Side-chain edits to a minibinder for an AraC/XylS-type domain

The target is an AraC/XylS-type helix-turn-helix protein from Alteromonadaceae, possibly a single domain of it: MFKVFKELPHVLESDVRTIATINTRLNQALNWAQDNLHLGVTTDDLAQQAYLTRSTFDRHFRQTMQTSPHVWLTAIKLEKAKALLISSQLTIETIAKSCGYISALSLRISFKKQLGITPGQFRKQHCA

The starting binder has 63 residues and three helices: QLSLSSLSSSFIRSLLAFFRAYFGDDDDEEEALRLIRRKAEKAKNEEDVTLAFIREFLEAENQ

Here is the predicted structure of the unmutated complex.
Amino acid sequence: MFKVFKELPHVLESDVRTIATINTRLNQALNWAQDNLHLGVTTDDLAQQAYLTRSTFDRHFRQTMQTSPHVWLTAIKLEKAKALLISSQLTIETIAKSCGYISALSLRISFKKQLGITPGQFRKQHCA
Amino acid sequence: QLSLSSLSSSFIRSLLAFFRAYFGDDDDEEEALRLIRRKAEKAKNEEDVTLAFIREFLEAENQ
């Protein structure tokens, strides 16, 4: 990795190592969040897992992921909810807790806003 | 604090109408009643139930 970035003009080795360290910490925070959604992960939690201030984390996250931390968290929570809706008979309440929503209502609101249908409607379309 | 039976019929109908307006006319009424019951369990009165729903909808809409 360091050799590839050194091939670019005007790139210092210390800058390459700093970027690589931040990317490693970012990936670790993202993996942690996916495994711990049930805890109710916030964007502040992501920054803490990456050992970055919130402002630094937000900047690097947007540069790397091409989206905001909040939009990303919403997307992975919904992807997990969709998977559980298809693969299980868990109640909407249980799925909401597993994905880190405060309540079944919060999941329904987010799900309807982002996907245009409710979790129950989604399940019917994919299991029947 | 409250149960579903302690809420007035007109109050429940108003919330169900709101849920149908927001989630669609084919919204699951049984799920909506379950959500109303969950809010009522933590509320002192119907106003507390309404405020709890308003807070959660506003938080979701502002994200």

The site comprises target residues H70 to K77 and much of the mainly helical stretch from Y101 to K124. All structures and outcomes are predicted, and no binding has been measured. Each round edits the reference, the best design so far, which initially is the starting binder.

Round 1. With F to Y at position 19 (helix 1) and E to F at position 61 (helix 3), the target is predicted to be engaged less well. Neither this variant nor the reference docks convincingly, so contacts offer no explanation.

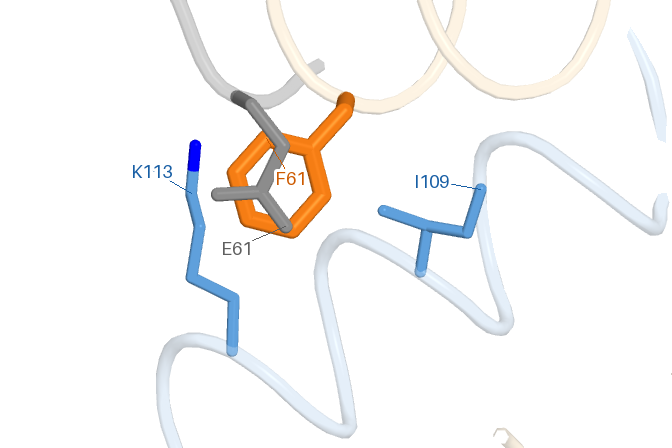
E to F at position 61 near target I109 and K113, with the old side chain gray, the new one orange and target residues blue. Throughout, dashed lines are the polar contacts of just the one model drawn; the discussion ignores those that don't recur across predictions.

Round 2. If L becomes E at position 35 (helix 2) and E becomes D at position 59 (helix 3), predicted binding is far better. A defined pose emerges, with E35 against target L105 and D59 lacking a steady partner. Added negative charge may suit this basic surface, but neither edit is tested alone. Both enter the reference.

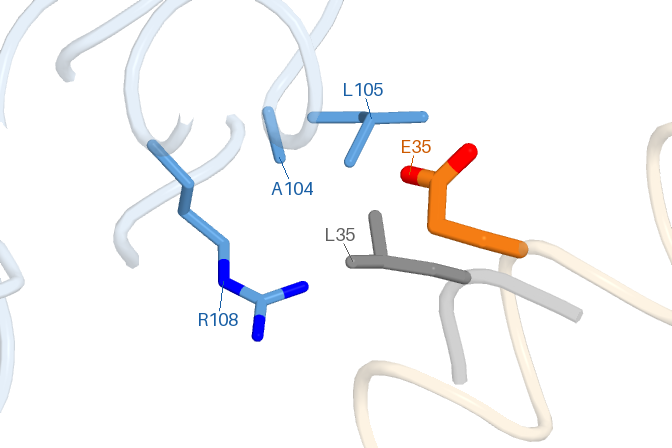
L to E at position 35, with target A104, L105 and R108.

Round 3. In this model, F to Y at position 19 alone appears to leave the binder far worse at binding. F19 rests on target L105, whereas the variant has no reliable placement. A hydroxyl is probably unwelcome in this nonpolar setting.

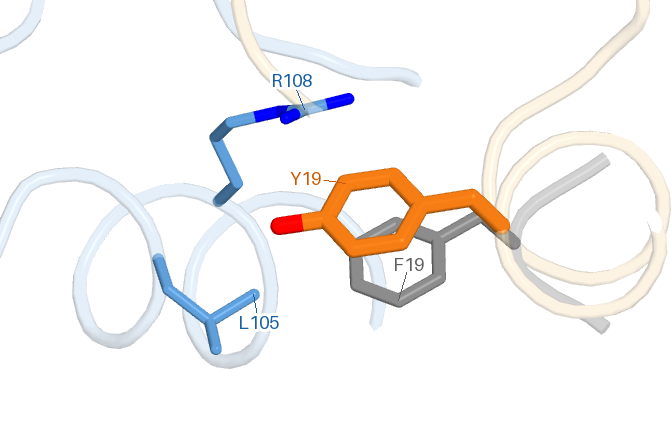
F to Y at position 19, with target L105 and R108.

Round 4. Given F to Y at position 57 (helix 3) and N to A at position 62 (terminal loop), the predicted hold loosens greatly. F57 lies against target L105 and I109, and N62 grazes H70; the variant loses its defined pose. Burying a hydroxyl could be costly, though either edit may be responsible.

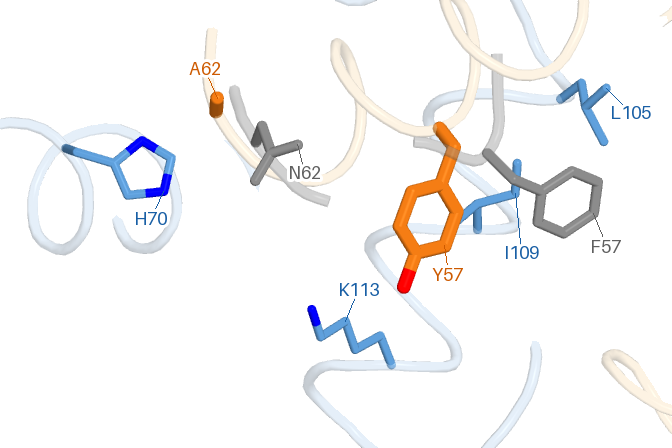
F to Y at position 57 and N to A at position 62, with target H70, L105, I109 and K113.

Round 5. Where A becomes G at position 60 (helix 3), predicted affinity slips. Methyl packing against target I109 gives way to a backbone hydrogen bond with S110. The binder shifts, gaining hydrogen bonds to target I109 and T118, trading D27 for E29 as the partner of target R108, and losing the E35 contact and an R38 salt bridge to target E93. Glycine probably costs both packing and helix stability.

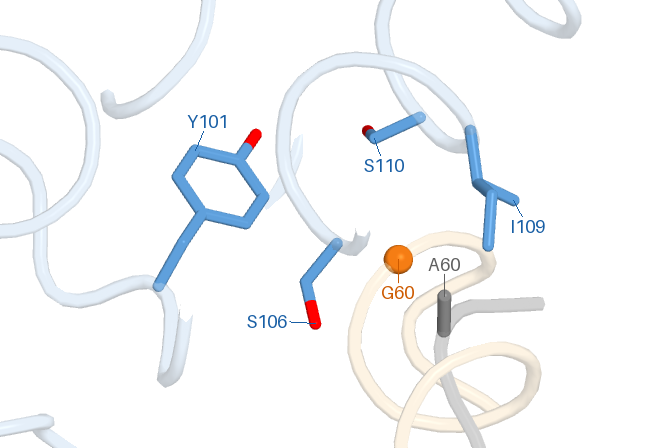
A to G at position 60, with target Y101, S106, I109 and S110.

Round 6. With F to I at position 19, modelled engagement is far poorer. No dependable pose remains to replace the one with F19 on target L105. Since isoleucine is also nonpolar, the ring's size and shape seem to matter.

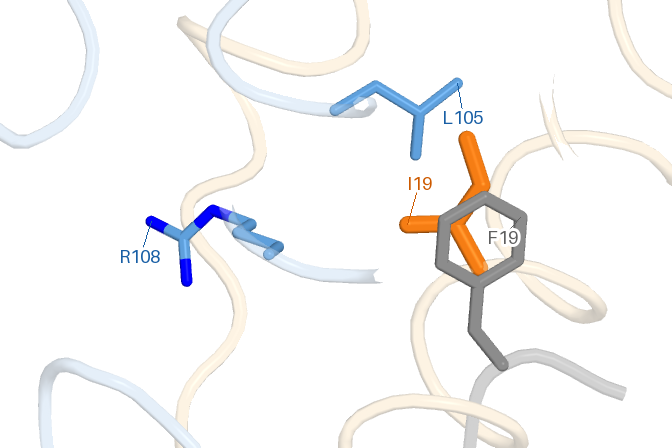
F to I at position 19, with target L105 and R108.

Round 7. If S becomes F at position 14 and Y becomes Q at position 22, both in helix 1, the binder is expected to bind far worse. S14 has no steady target contact, Y22 brushes target I109 and K112, and the variant cannot be placed reliably. Losing the ring beside I109 is one possible cause, but the edits are not separated.

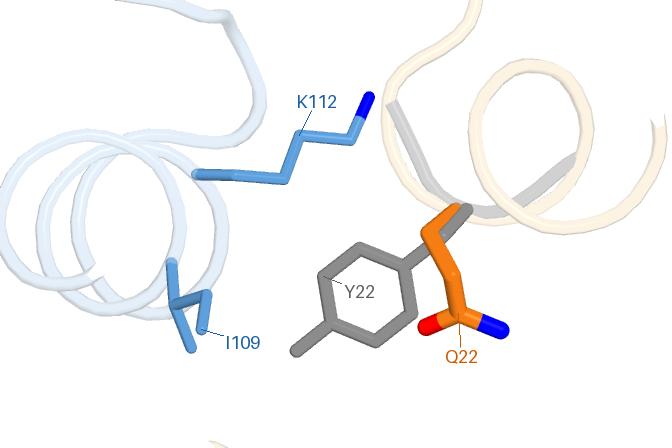
Y to Q at position 22, laid onto the reference pose, with target I109 and K112.

Round 8. In this model, F to P at position 19 with E to F at position 56 (helix 3) appears to weaken binding severely. The pose becomes uncertain. Proline removes the ring from target L105 and tends to break helices, while phenylalanine cannot reproduce the side-chain hydrogen bonding of E56 at target S103 and S106. Either could suffice.

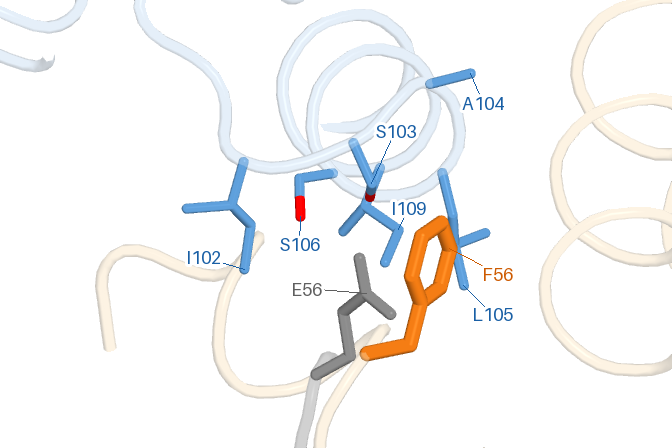
E to F at position 56, laid onto the reference pose, with target I102 to S106 and I109.

Round 9. Provided Y becomes F at position 22 and A becomes E at position 32 (helix 2), the predicted hold tightens. Glancing contacts become substantial: F22 settles against target I109 and K112, while E32 lies along target L105 and R108 and forms a salt bridge with the latter. The pose shifts, with D26 bonding to target T118, E29 replacing D27 at R108, and the E35 and R38 contacts lapsing. Similar shifts accompany round 5, so the edited side chains are the likelier cause, in unknown proportions. Both are carried forward.

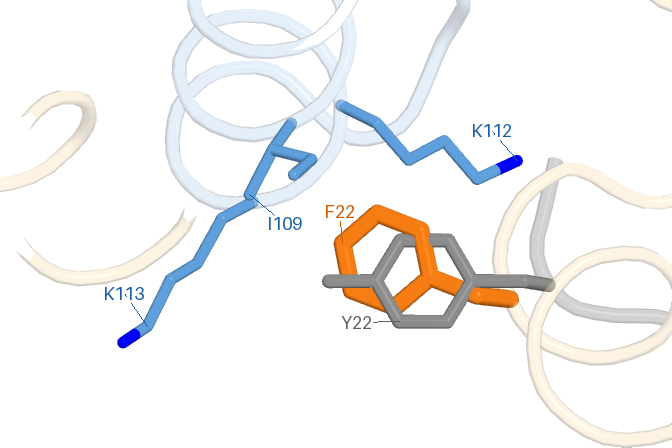
Y to F at position 22, with target I109, K112 and K113.

Round 10. Where E becomes F at position 61 alone, computed affinity falls steeply. E61 forms a salt bridge with target K113, which an uncharged ring cannot do, and the variant docks unconvincingly. The charge pairing probably helps anchor helix 3.

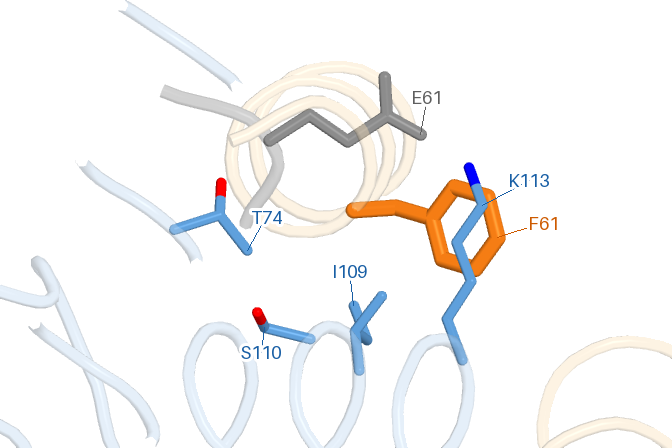
E to F at position 61, laid onto the reference pose, with target T74, I109, S110 and K113.

Round 11. With E to D at position 31 (helix 2), the target is predicted to be engaged less well. E31 has no steady partner, and D31 only skims target R108. Elsewhere, D26 loses its hydrogen bond to target T118, and packing lapses between E29 and target R108 and between R55 and target I102. The effect looks indirect, perhaps because aspartate supports helices poorly.

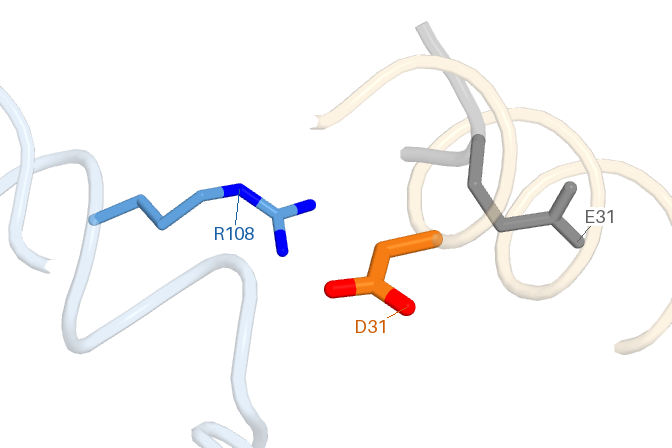
E to D at position 31, with target R108.

Round 12. If A becomes V at position 60, predicted binding is far worse. A60 nestles against target I109 and S110, its backbone hydrogen bonding to S106 and S110. V60 merely grazes target H70, and binder D26, R55 and E56 also lose contacts. Together with round 5, this suggests a space that a methyl fills and a branched side chain overfills.

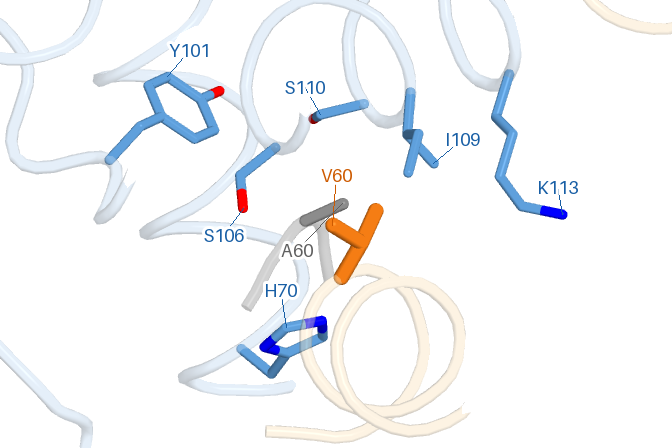
A to V at position 60, with target H70, Y101, S106, I109, S110 and K113.

Round 13. In this model, F to A at position 23 (helix 1) with Q to S at position 63 (terminal loop) appears to impair binding greatly. F23 covers target L105, R108, I109 and K112, with a backbone hydrogen bond to K112, whereas Q63 only brushes H70. The variant has no settled pose. Loss of the ring is the likelier cause, although it is not isolated.

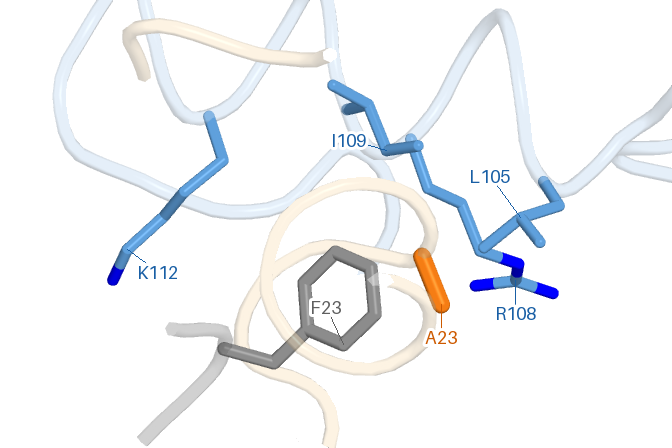
F to A at position 23, laid onto the reference pose, with target L105, R108, I109 and K112.

Round 14. Given F to W at position 23 and R to W at position 55 (helix 3), the modelled hold loosens sharply. The F23 contacts and the packing of R55 against target I102 give way to an uncertain pose. Position 23 may be sized for phenylalanine, but the second edit confounds that reading.

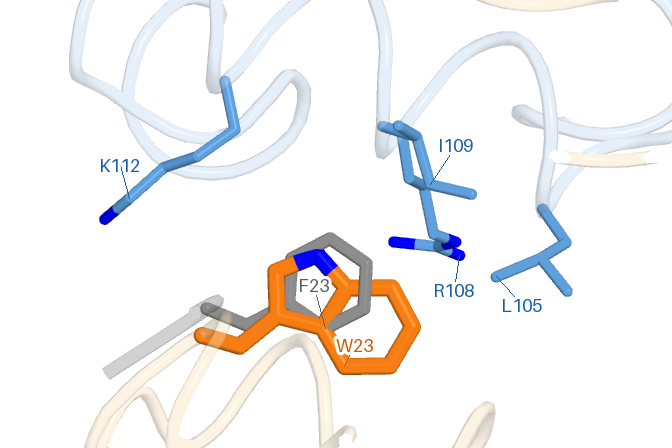
F to W at position 23, with target L105, R108, I109 and K112.

Round 15. Where N becomes D at position 62, predicted affinity drops far. N62 lies against target H70 and L73 and hydrogen bonds to T74 and K77; D62 rests on H70 and V71 without those bonds. Binder A60 and Q63 gain contacts, but E29 loses target R108 and T118. The neutral amide, which donates as well as accepts hydrogen bonds, seems better suited here.

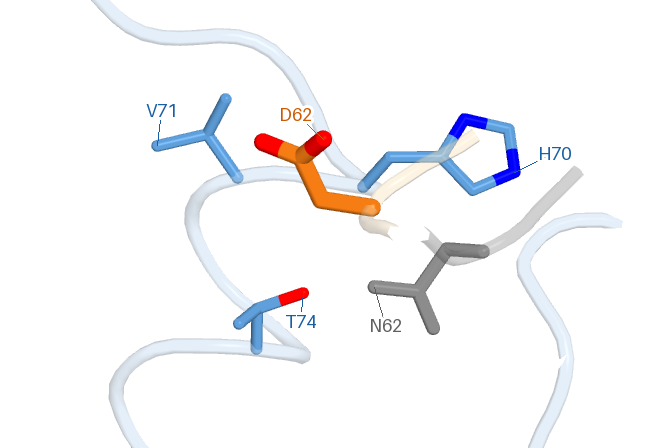
N to D at position 62, with the old binder laid onto the new pose beside target H70, V71 and T74.

Round 16. With F to M at position 57, computed engagement is far weaker. Both side chains contact target I109, and the only loss is between binder N62 and target H70. The contacts scarcely explain so large an effect; a rigid ring may brace the binder better than a flexible chain.

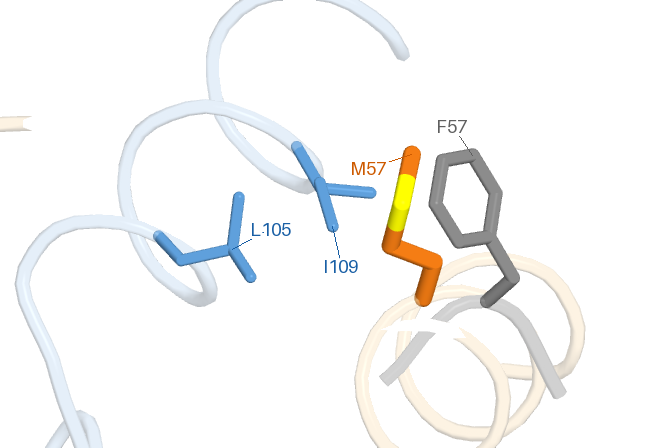
F to M at position 57, with the old binder laid onto the new pose beside target L105 and I109.

Round 17. If K becomes R at position 42 (helix 2), the binder is predicted to bind better. Neither side chain contacts the target steadily, so the effect is presumably indirect. The D25 backbone gains a hydrogen bond to target Q121, and D27 and E31 form salt bridges with target K124 and R108 respectively, while E29 loses R108 and T118. The edit is kept.

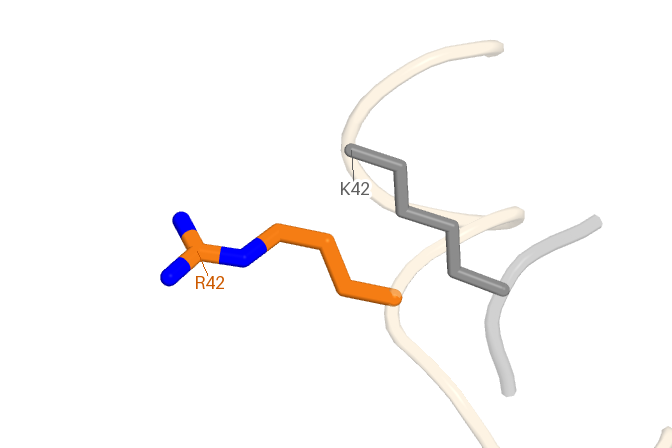
K to R at position 42, with no target residue close enough to be drawn.

The best design carries F22, E32, E35, R42 and D59. It has a confidently modelled interface and is predicted to bind far better than the start: QLSLSSLSSSFIRSLLAFFRAFFGDDDDEEEELREIRRKAERAKNEEDVTLAFIREFLDAENQ

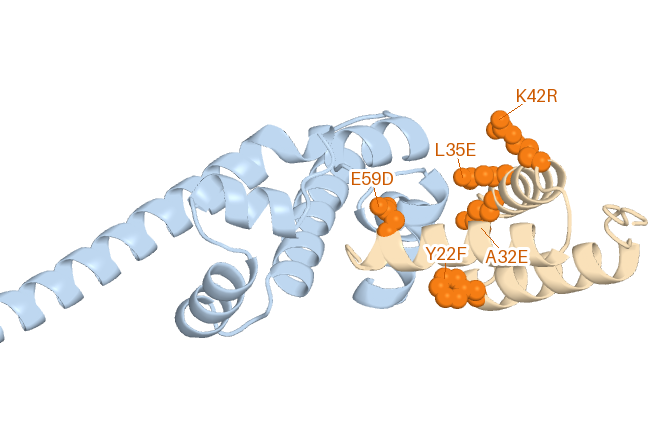
The final complex, with the target pale blue, the binder pale orange and side chains that differ from the start as orange spheres.

The predictions favor a nonpolar center on target L105 and I109, covered by binder F22, F23, I36, F53 and F57, with alanine at position 60 for a close fit against target I109 and S110. They also favor phenylalanine at position 19, although it makes no target contact in the final pose.

Around this center, they favor acidic residues facing the target's basic ones: D28, E31, E32 and E35 at target R108, E61 at K113, and D27 at K124. Hydrogen bonds complete the rim, from binder E56 and D59 to target I102, S103 and S106, from D25 and D26 to target Q121 and T118, and from a neutral N62 to target T74 and K77. Several of these assignments rest on modelled contacts alone.

The edits to avoid, on single-edit predictions, are tyrosine or isoleucine at 19, aspartate at 31 or 62, methionine at 57, glycine or valine at 60, and phenylalanine at 61. Paired edits also argue, less firmly, against resizing F23 or replacing E56.